Q: A phenylalanine sits on a strand in the site to be covered on the target, a bacterial lipocalin-like domain-containing protein. The binder is a nanobody, and both chains are numbered sequentially.

Target: MKKWFLVCLIFVTPLALADGHGDLGLEKRQPDAPMNVTSVVLGEDVTSVSAEGDMEGYGKVYVTYHLSYNAARTGGTVDGQGRGFTPDGYASGRFQGFWELVDGVVVMRNVVNITDNTMNLDVIKFNPLTRELVVQAYILK

Starting nanobody: QVQLQESGGGLVQAGGSLRLSCAASGSNISRNIMGWYRQAPGKQREFVAISVLKVTAYAGSVKGRFTISRDNAKNTVYLQMNSLEPEDTAVYYCNVFSPARDYWGQGTQVTVSA

Computed backbone of the complex, before any changes:
Amino acid sequence: MKKWFLVCLIFVTPLALADGHGDLGLEKRQPDAPMNVTSVVLGEDVTSVSAEGDMEGYGKVYVTYHLSYNAARTGGTVDGQGRGFTPDGYASGRFQGFWELVDGVVVMRNVVNITDNTMNLDVIKFNPLTRELVVQAYILK
Amino acid sequence: QVQLQESGGGLVQAGGSLRLSCAASGSNISRNIMGWYRQAPGKQREFVAISVLKVTAYAGSVKGRFTISRDNAKNTVYLQMNSLEPEDTAVYYCNVFSPARDYWGQGTQVTVSA
């Protein structure tokens, strides 16, 4: 005797996802800038990550991120400086922000005050396993 | 759990002013990127204003007319909207933007009549 297979019609209702669609809604200052990590210096309270690369409009850029840990160890603060060099001169930026570890990637969001009186919001993604670091610069002013 | 509650929307004539408020709970706004966004019917949400640390930035269409501010003691973010125009008509949303996820309020309707 053949067994009857009960075919259950499952109505899959789409889950209503909380959609933070749309990043910050800011315009990019430039294309994403991949950077070469040149050092990771471990301290008891601070880890410093230095990188270099080309950033459109800033030339050859050198940057150091100082990552401090919060007490909850869910992330922390960032501060640091960057400097870009072109044949015609240079630009300097100071920044402050926050970082969090997201799926093994260090994600930073830093407000950068640049000596030409512009400001960026930089979103940095640093993968410590691959040493990949990418800067996404958005226009604040 | 972060919760955001907007208030202060309503109907106003062109040239008028409104002040929106966004009360936050479950998150300390002093350490967060806070923003205002708006959505007109049938359109995508668009950026209006952002506040991070001591820095503010605005969409070009509202610059000089709108001001974002904070009251950290009340854990509240404000949007002062002056010289309102009919194209400012939208639902206005408060946002906490964090590296892991974004949190949104339910929105408050602003309607600017000609």
């Amino acid at each position: 005797m053949k067994k009857w297979f009960l075919v259950c019609l499952i109505f899959v209702t789409p889950l209503a996802l909380a959609d933070g669609h749309g990043d910050l809604g800011l315009e990019k200052r430039q294309p994403d800038a991949p950077m070469n990590v040149t050092s990771v210096v471990l301290g008891e309270d601070v880890t410093s990550v230095s990188a270099e690369g080309d950033m459109e409009g800033y030339g050859k850029v050198y940057v150091t991120y100082h990552l401090s840990y919060n007490a909850a160890r869910t992330g922390g603060t960032v501060d640091g400086q960057g400097r870009g060099f072109t044949p015609d001169g240079y630009a300097s930026g100071r920044f402050q922000g926050f970082w969090e570890l997201v799926d093994g990637v260090v994600v930073m969001r830093n407000v950068v005050n640049i000596t030409d009186n512009t400001m960026n919001l930089d979103v940095i993604k640093f993968n410590p396993l691959t040493r990949e670091l990418v800067v996404q610069a958005y226009i604040l002013k | 759990q972060v919760q955001l509650q907007e208030s202060g929307g309503g109907l106003v004539q062109a040239g008028g002013s409104l002040r929106l408020s966004c009360a936050a709970s479950g998150s300390n706004i002093s350490r967060n990127i806070m923003g205002w966004y708006r959505q007109a019917p049938g359109k995508q949400r668009e950026f209006v204003a952002i506040s991070v640390l001591k820095v503010t930035a605005y969409a070009g269409s509202v610059k000089g007319r709108f001001t974002i501010s904070r009251d950290n003691a009340k854990n509240t973010v404000y949007l002062q909207m002056n010289s309102l125009e009919p194209e400012d008509t939208a639902v206005y949303y408060c946002n906490v933007f964090s590296p892991a996820r974004d949190y949104w309020g339910q929105g408050t309707q602003v309607t600017v009549s000609a």

How do they meet?

A: Every structure and binding effect here is a prediction, and nothing is measured. That phenylalanine, target F98, meets binder R31 in CDR1 and L53 in CDR2. CDR2 also reaches target V111, M119 and L140, while CDR3 lies against R109 and the loop residue L24.

Q: The first trial changes CDR3: S to L at position 98, P to S at 99 and R to N at 101. Binder S98 makes a backbone hydrogen bond to target R109, P99 rests on target E100 and V107, and R101 has no stable partner. What happens?

A: Predicted affinity falls, and no reliable pose emerges. Losing proline's rigidity may loosen the loop, but the substitutions cannot be separated.

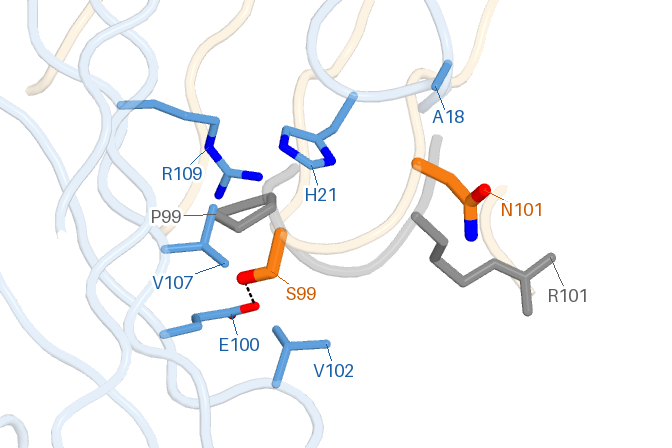
Binder P to S at 99 and R to N at 101 near target E100, V107 and R109, with old side chains gray, new ones orange and target residues blue. The close-ups each come from a single predicted structure, whose polar contacts are dashed; the text goes by what most predictions agree on, which may be fewer bonds.

Q: What about L to H at 53 and K to E at 54 in CDR2, with F to L at 97 in CDR3? L53 contacts target Q96 and F98, K54 has no regular contact, and F97 lies on target L24 and R109.

A: Predicted affinity rises sharply, and this becomes the working design. H53 keeps the same partners, E54 stays free, and L97 adds target L121. Binder I33 also gains target V111, although Y37 loses a hydrogen bond to target L24. A smaller, flexible leucine may let the surfaces settle closer, though the credit could be shared.

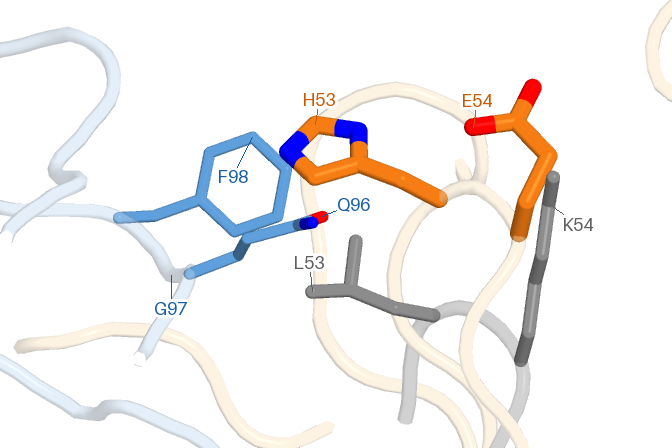
Binder L to H at 53 and K to E at 54 beside target Q96, G97 and F98.

Q: I33, in CDR1, now sits against target F98, R109 and V111. How does I to F at 33 fare?

A: It is computed to be strongly unfavorable, with no dependable pose. The space probably cannot hold an aromatic ring.

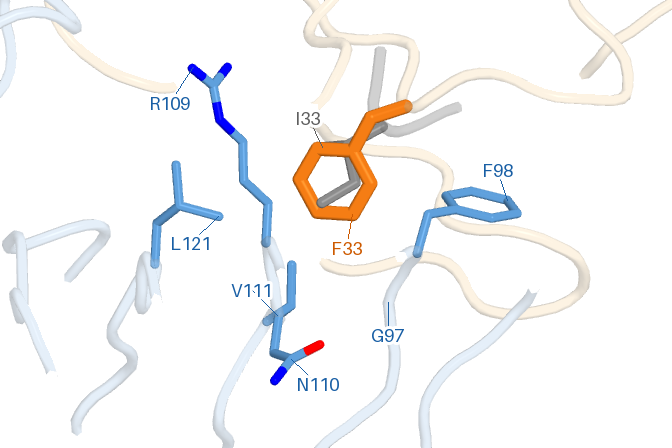
Binder I to F at 33 among target F98, R109 and V111.

Q: Take R to H at 31, P to H at 99 and R to L at 101. R31 grazes target F98, P99 covers target F98, W99, E100 and V107, and R101 brushes target H21 and R109.

A: Predicted affinity falls steeply, and the binder's placement becomes uncertain. Proline has the broadest contact of those replaced, making its loss a plausible cause.

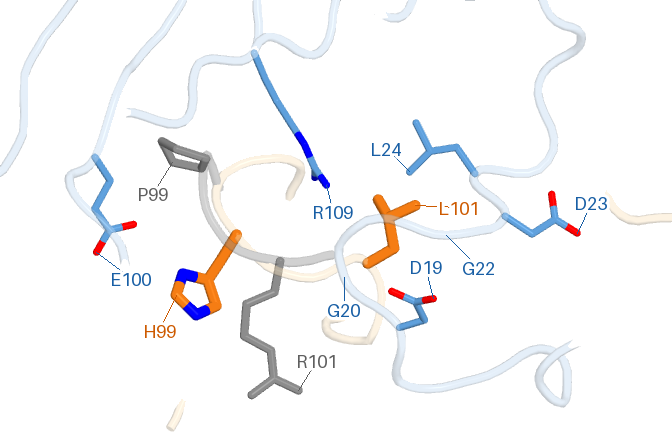
Binder P to H at 99 and R to L at 101, overlaid on the earlier pose near target L24, E100 and R109.

Q: And I to F at 50, Y to F at 58 and L to F at 97? I50 contacts target L140, Y58 skims target L140 and K141, and L97 meets target L24, R109 and L121.

A: The set is computed to be very unfavorable and yields no trustworthy pose. Rings at 50 and 97 may crowd the interface, though the starting design accommodates F97.

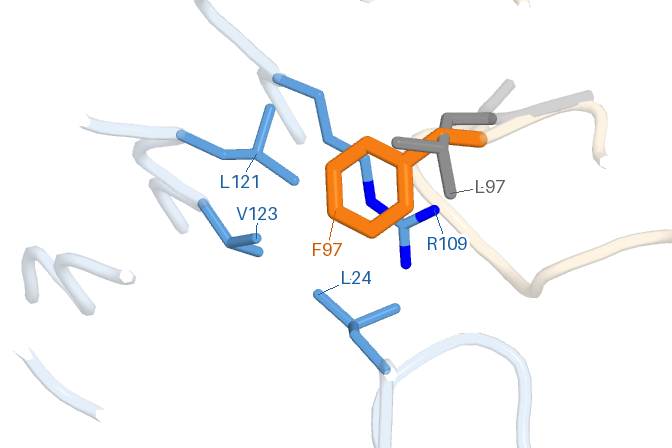
Binder L to F at 97, overlaid on the earlier pose near target L24, R109 and L121.

Q: Next come N to S at 32, H to L at 53 and A to L at 57. N32 grazes target F98, H53 lies on target Q96 and F98, and CDR2's A57 touches target M119 and L140.

A: Predicted affinity rises, so all three enter the working design. S32 remains peripheral, L53 adds target T77, and L57 keeps M119 while trading L140 for V111. Binder P99 gains a backbone hydrogen bond to target R109. The leucines plausibly bury more nonpolar surface, though neither is tested alone.

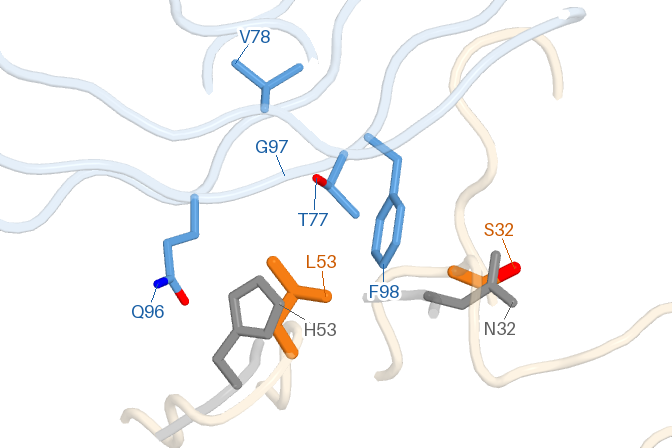
Binder H to L at 53 and N to S at 32 near target T77, Q96 and F98.

Q: Consider I to E at 33, N to R at 95 and D to L at 102. I33 has its contacts with target F98, R109 and V111, while in CDR3 N95 brushes target L24 and D102 forms a salt bridge with target R109.

A: There is a large fall in predicted affinity, and no convincing pose. Even near R109, burying glutamate against nonpolar residues is probably costly. The other substitutions add a charge beside L24 and remove the salt bridge, so the cause stays open.

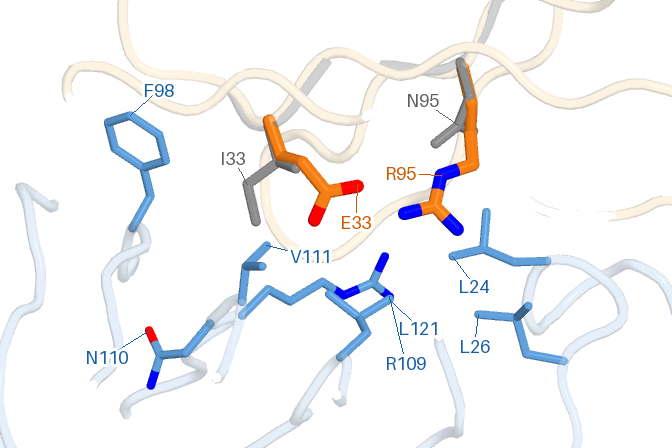
Binder I to E at 33 and N to R at 95, overlaid on the earlier pose near target L24, F98 and R109.

Q: How about R to K at 31, L to I at 57 and N to L at 95? R31 lightly touches target F98, L57 rests on target V111 and M119, and N95 skims target L24.

A: Together they are computed to be unfavorable. K31 grazes target N70 and F98, L95 finds no lasting partner, and I57 keeps only M119. Isoleucine branches nearer the backbone and may fit this patch less well.

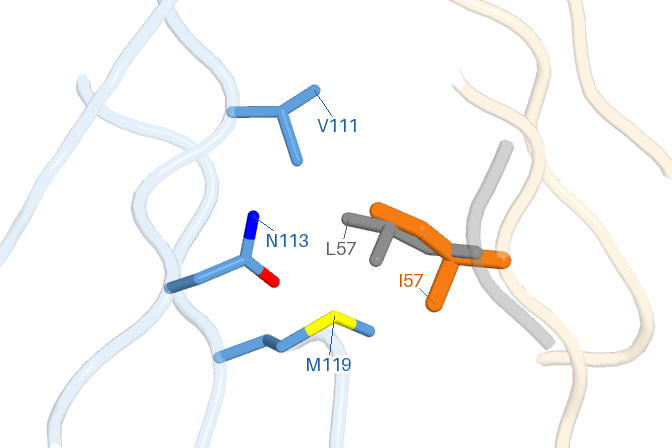
Binder L to I at 57 beside target V111, N113 and M119.

Q: Suppose L to T at 53, S to Y at 98 and P to L at 99. L53 spans target T77, Q96 and F98, and binder S98 brushes target E100 and R109. P99 covers target F98, W99, E100 and V107 and bonds to R109.

A: Predicted affinity falls a long way. T53 retains only target F98, Y98 has no steady partner, and L99 just grazes target E100. Binder D102 loses its salt bridge too. Leucine seems unable to reproduce proline's compact fit, though it is not the only change.

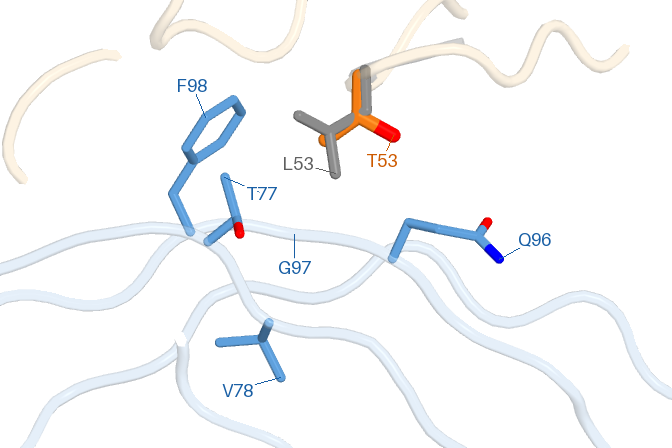
Binder L to T at 53 near target T77, Q96 and F98.

Q: What follows from R to I at 31, S to I at 32 and P to S at 99? The CDR1 pair only skim target F98, while P99 lies along the strand from target F98 to E100.

A: The computed effect is heavily unfavorable, and the pose is unresolved. Again a fall accompanies the loss of proline, which suggests that it shapes CDR3 for this surface.

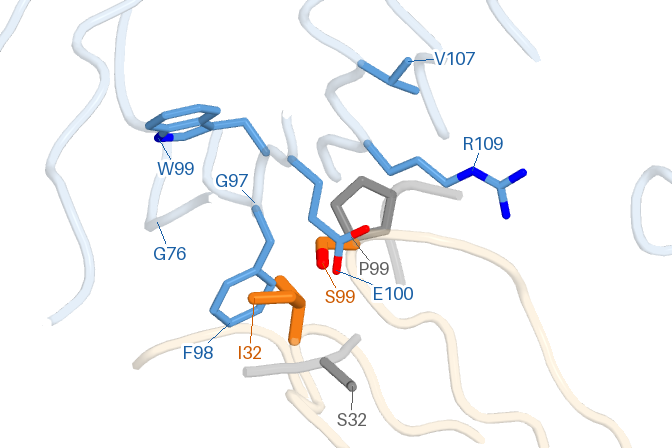
Binder P to S at 99 and S to I at 32, overlaid on the earlier pose near target F98, E100 and V107.

Q: Now S to V at 30, V to Y at 55 and S to K at 98. CDR1's S30 grazes target F98, CDR2's V55 contacts target Q96, and binder S98 brushes target E100 and R109.

A: Predicted affinity falls markedly, and the binder docks differently. V30 has no consistent contact, Y55 lands on target L26 and L140, and K98 skims target R94 and N113. Tyrosine's bulk, or lysine's charge near target R109, may disfavor the earlier arrangement.

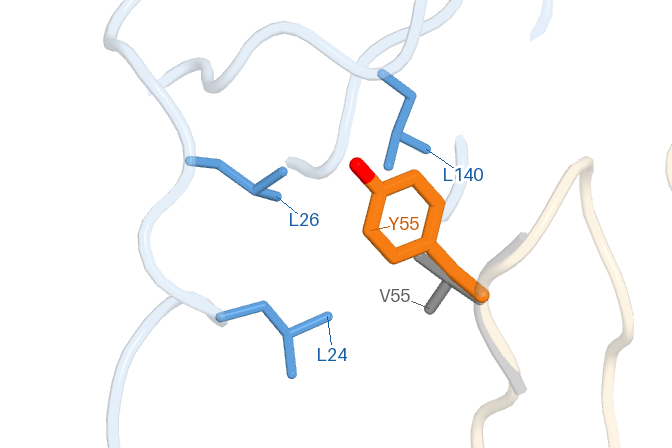
Binder V to Y at 55 near target L24, L26 and L140, with the old binder overlaid on the new pose.

Q: L97 sits between target L24 and L121. What does L to I at 97 do alone?

A: Predicted affinity falls. I97 keeps target L121 and gains R109 but leaves L24, and binder P99 loses target V107. The side chains are isomers, so shape is the likely reason: leucine appears better able to span the two target leucines.

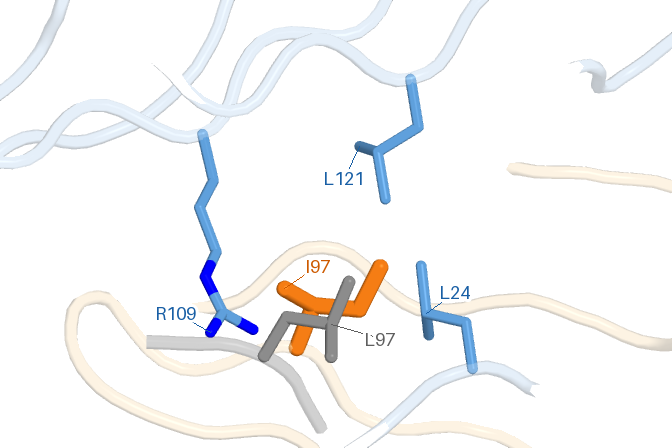
Binder L to I at 97 among target L24, R109 and L121.

Q: And S to F at 32, V to Y at 52 and N to W at 95? S32 grazes target F98, CDR2's V52 rests on target Q96 and V111, and N95 brushes target L24.

A: This is computed to be highly unfavorable, with no credible pose. Large rings replace small side chains, so crowding is likely, perhaps most at the already packed position 52.

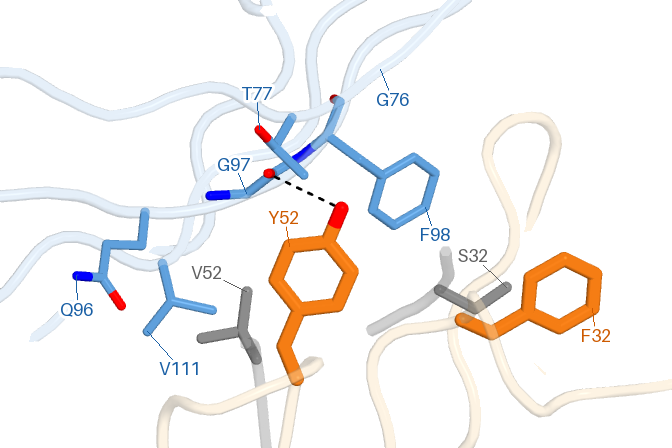
Binder V to Y at 52 and S to F at 32 near target Q96, F98 and V111.

Q: What of R to Y at 31, S to T at 32 and L to F at 57? R31 and S32 skim target F98, and L57 lies on target V111 and M119.

A: Predicted affinity is about level, and the working design stays. Y31 settles on target F98, T32 still grazes it, and F57 adds target N113, while binder L53 loses target Q96. Positions 31 and 57 seem to have room for rings, with no net benefit.

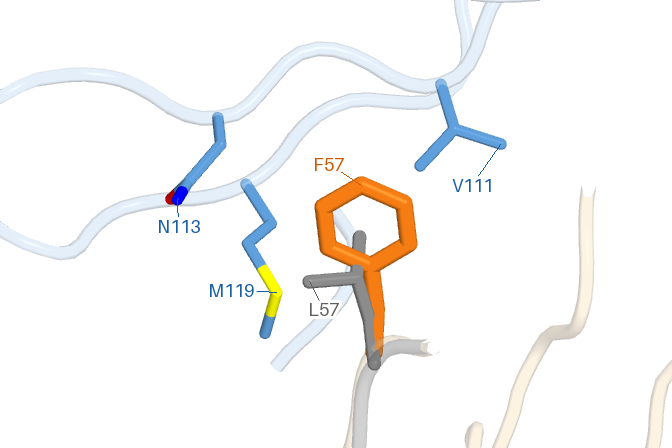
Binder L to F at 57 beside target V111, N113 and M119.

Q: How does I to V at 33 turn out, given I33's contacts with target F98, R109 and V111?

A: Predicted affinity falls sharply. V33 holds only target F98, and CDR3 contacts shift: binder L97 loses target L24, P99 loses V107, and D102 loses its salt bridge. Removing one carbon probably leaves a gap. Since phenylalanine is also computed to be unfavorable, the size requirement looks narrow.

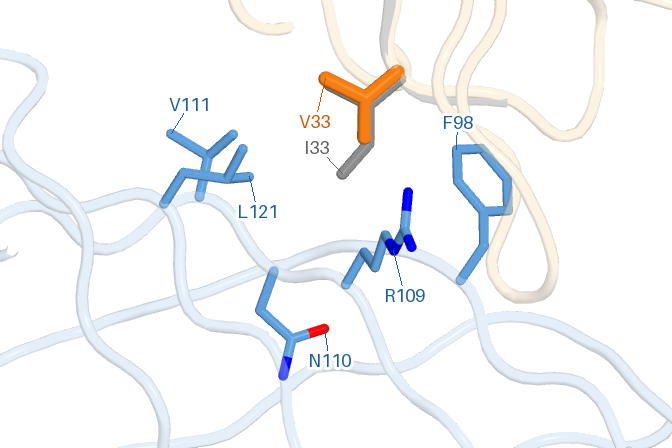
Binder I to V at 33 among target F98, R109 and V111.

Q: Take I to K at 33, V to L at 52 and L to R at 53. I33 meets target F98, R109 and V111, V52 meets target Q96 and V111, and L53 meets target T77, Q96 and F98.

A: The combination is computed to be severely unfavorable, and no firm pose appears. Lysine would bury a positive charge beside target R109, a likely penalty, though the other substitutions may contribute.

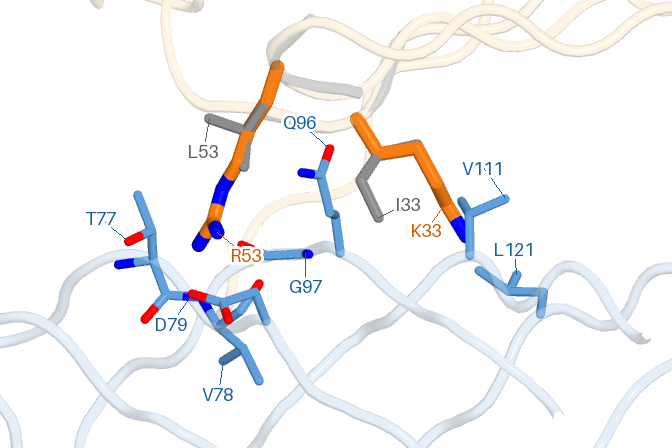
Binder I to K at 33 and L to R at 53, overlaid on the earlier pose near target T77, Q96 and V111.

Q: V55 contacts target Q96. What about V to M at 55?

A: Predicted affinity rises, making this the working design. M55 reaches target F95, Q96 and V111, and the backbones of binder E54 and M55 form hydrogen bonds with Q96. Binder D102's salt bridge goes. Long, flexible methionine probably fills space that valine cannot reach and seats CDR2 against the strand.

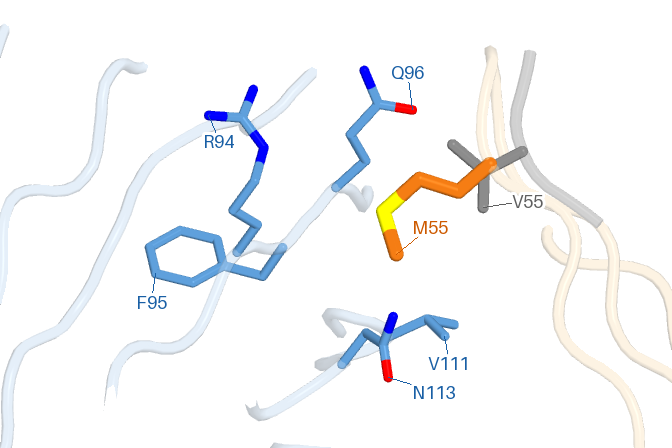
Binder V to M at 55 near target F95, Q96 and V111.

Q: And S to V at 32, L to G at 53 and D to S at 102? S32 grazes target F98, L53 covers target T77, Q96 and F98, and D102 rests on target L24 near the like-charged D23.

A: Predicted affinity hardly moves, so the working design is kept. V32 still skims target F98, G53 only brushes Q96, and S102 lightly touches D23 and L24. Relief of charge repulsion may offset the lost packing, or these positions may matter little.

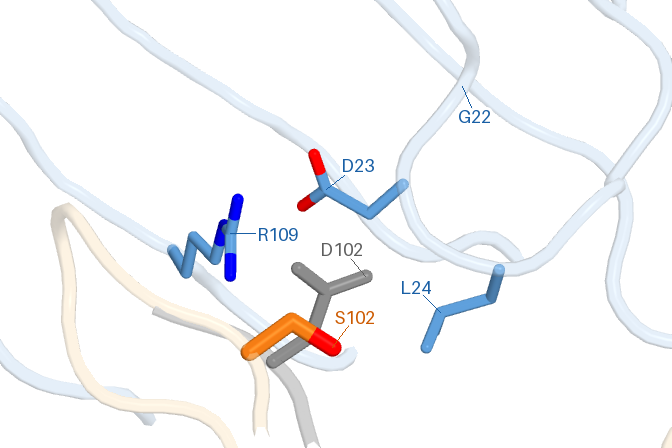
Binder D to S at 102 near target D23, L24 and R109.

Q: Which design is best overall?

A: The working design with M55. It also carries S32, E54, L57 and L97, with position 53 back at leucine. Its modelled interface is confident, and its predicted affinity is far above the start.

Final nanobody: QVQLQESGGGLVQAGGSLRLSCAASGSNISRSIMGWYRQAPGKQREFVAISVLEMTLYAGSVKGRFTISRDNAKNTVYLQMNSLEPEDTAVYYCNVLSPARDYWGQGTQVTVSA

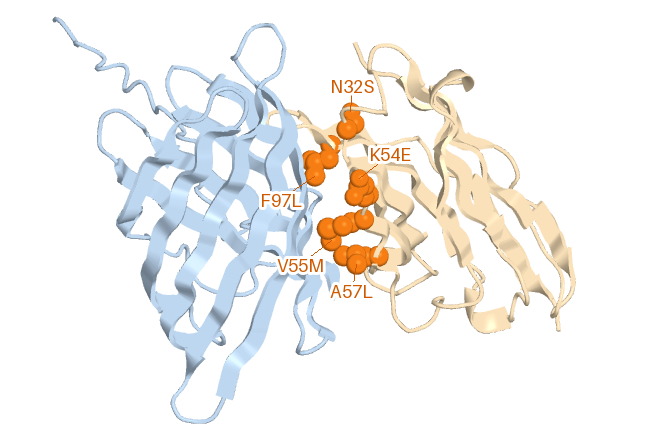
The final complex, with the target pale blue, the binder pale orange and side chains that differ from the start as orange spheres.

Q: What does this target want from a binder?

A: The predictions favor closely fitted nonpolar side chains. Single substitutions give the clearest support: isoleucine at binder 33 against target F98, R109 and V111, leucine at 97 between target L24 and L121, and methionine at 55, with backbone hydrogen bonds to target Q96.

Grouped substitutions suggest keeping proline at binder 99 along the target's F98 strand, a small valine at 52, and leucine or phenylalanine at 57 over target V111 and M119. Binder positions 31, 32, 53 and 102 look more tolerant, and a salt bridge to target R109 appears dispensable.

The predictions disfavor resizing binder 33 or putting isoleucine at 97. With less certainty, they argue against charge at 33, replacing P99, and aromatic rings at 50, 52 or 55.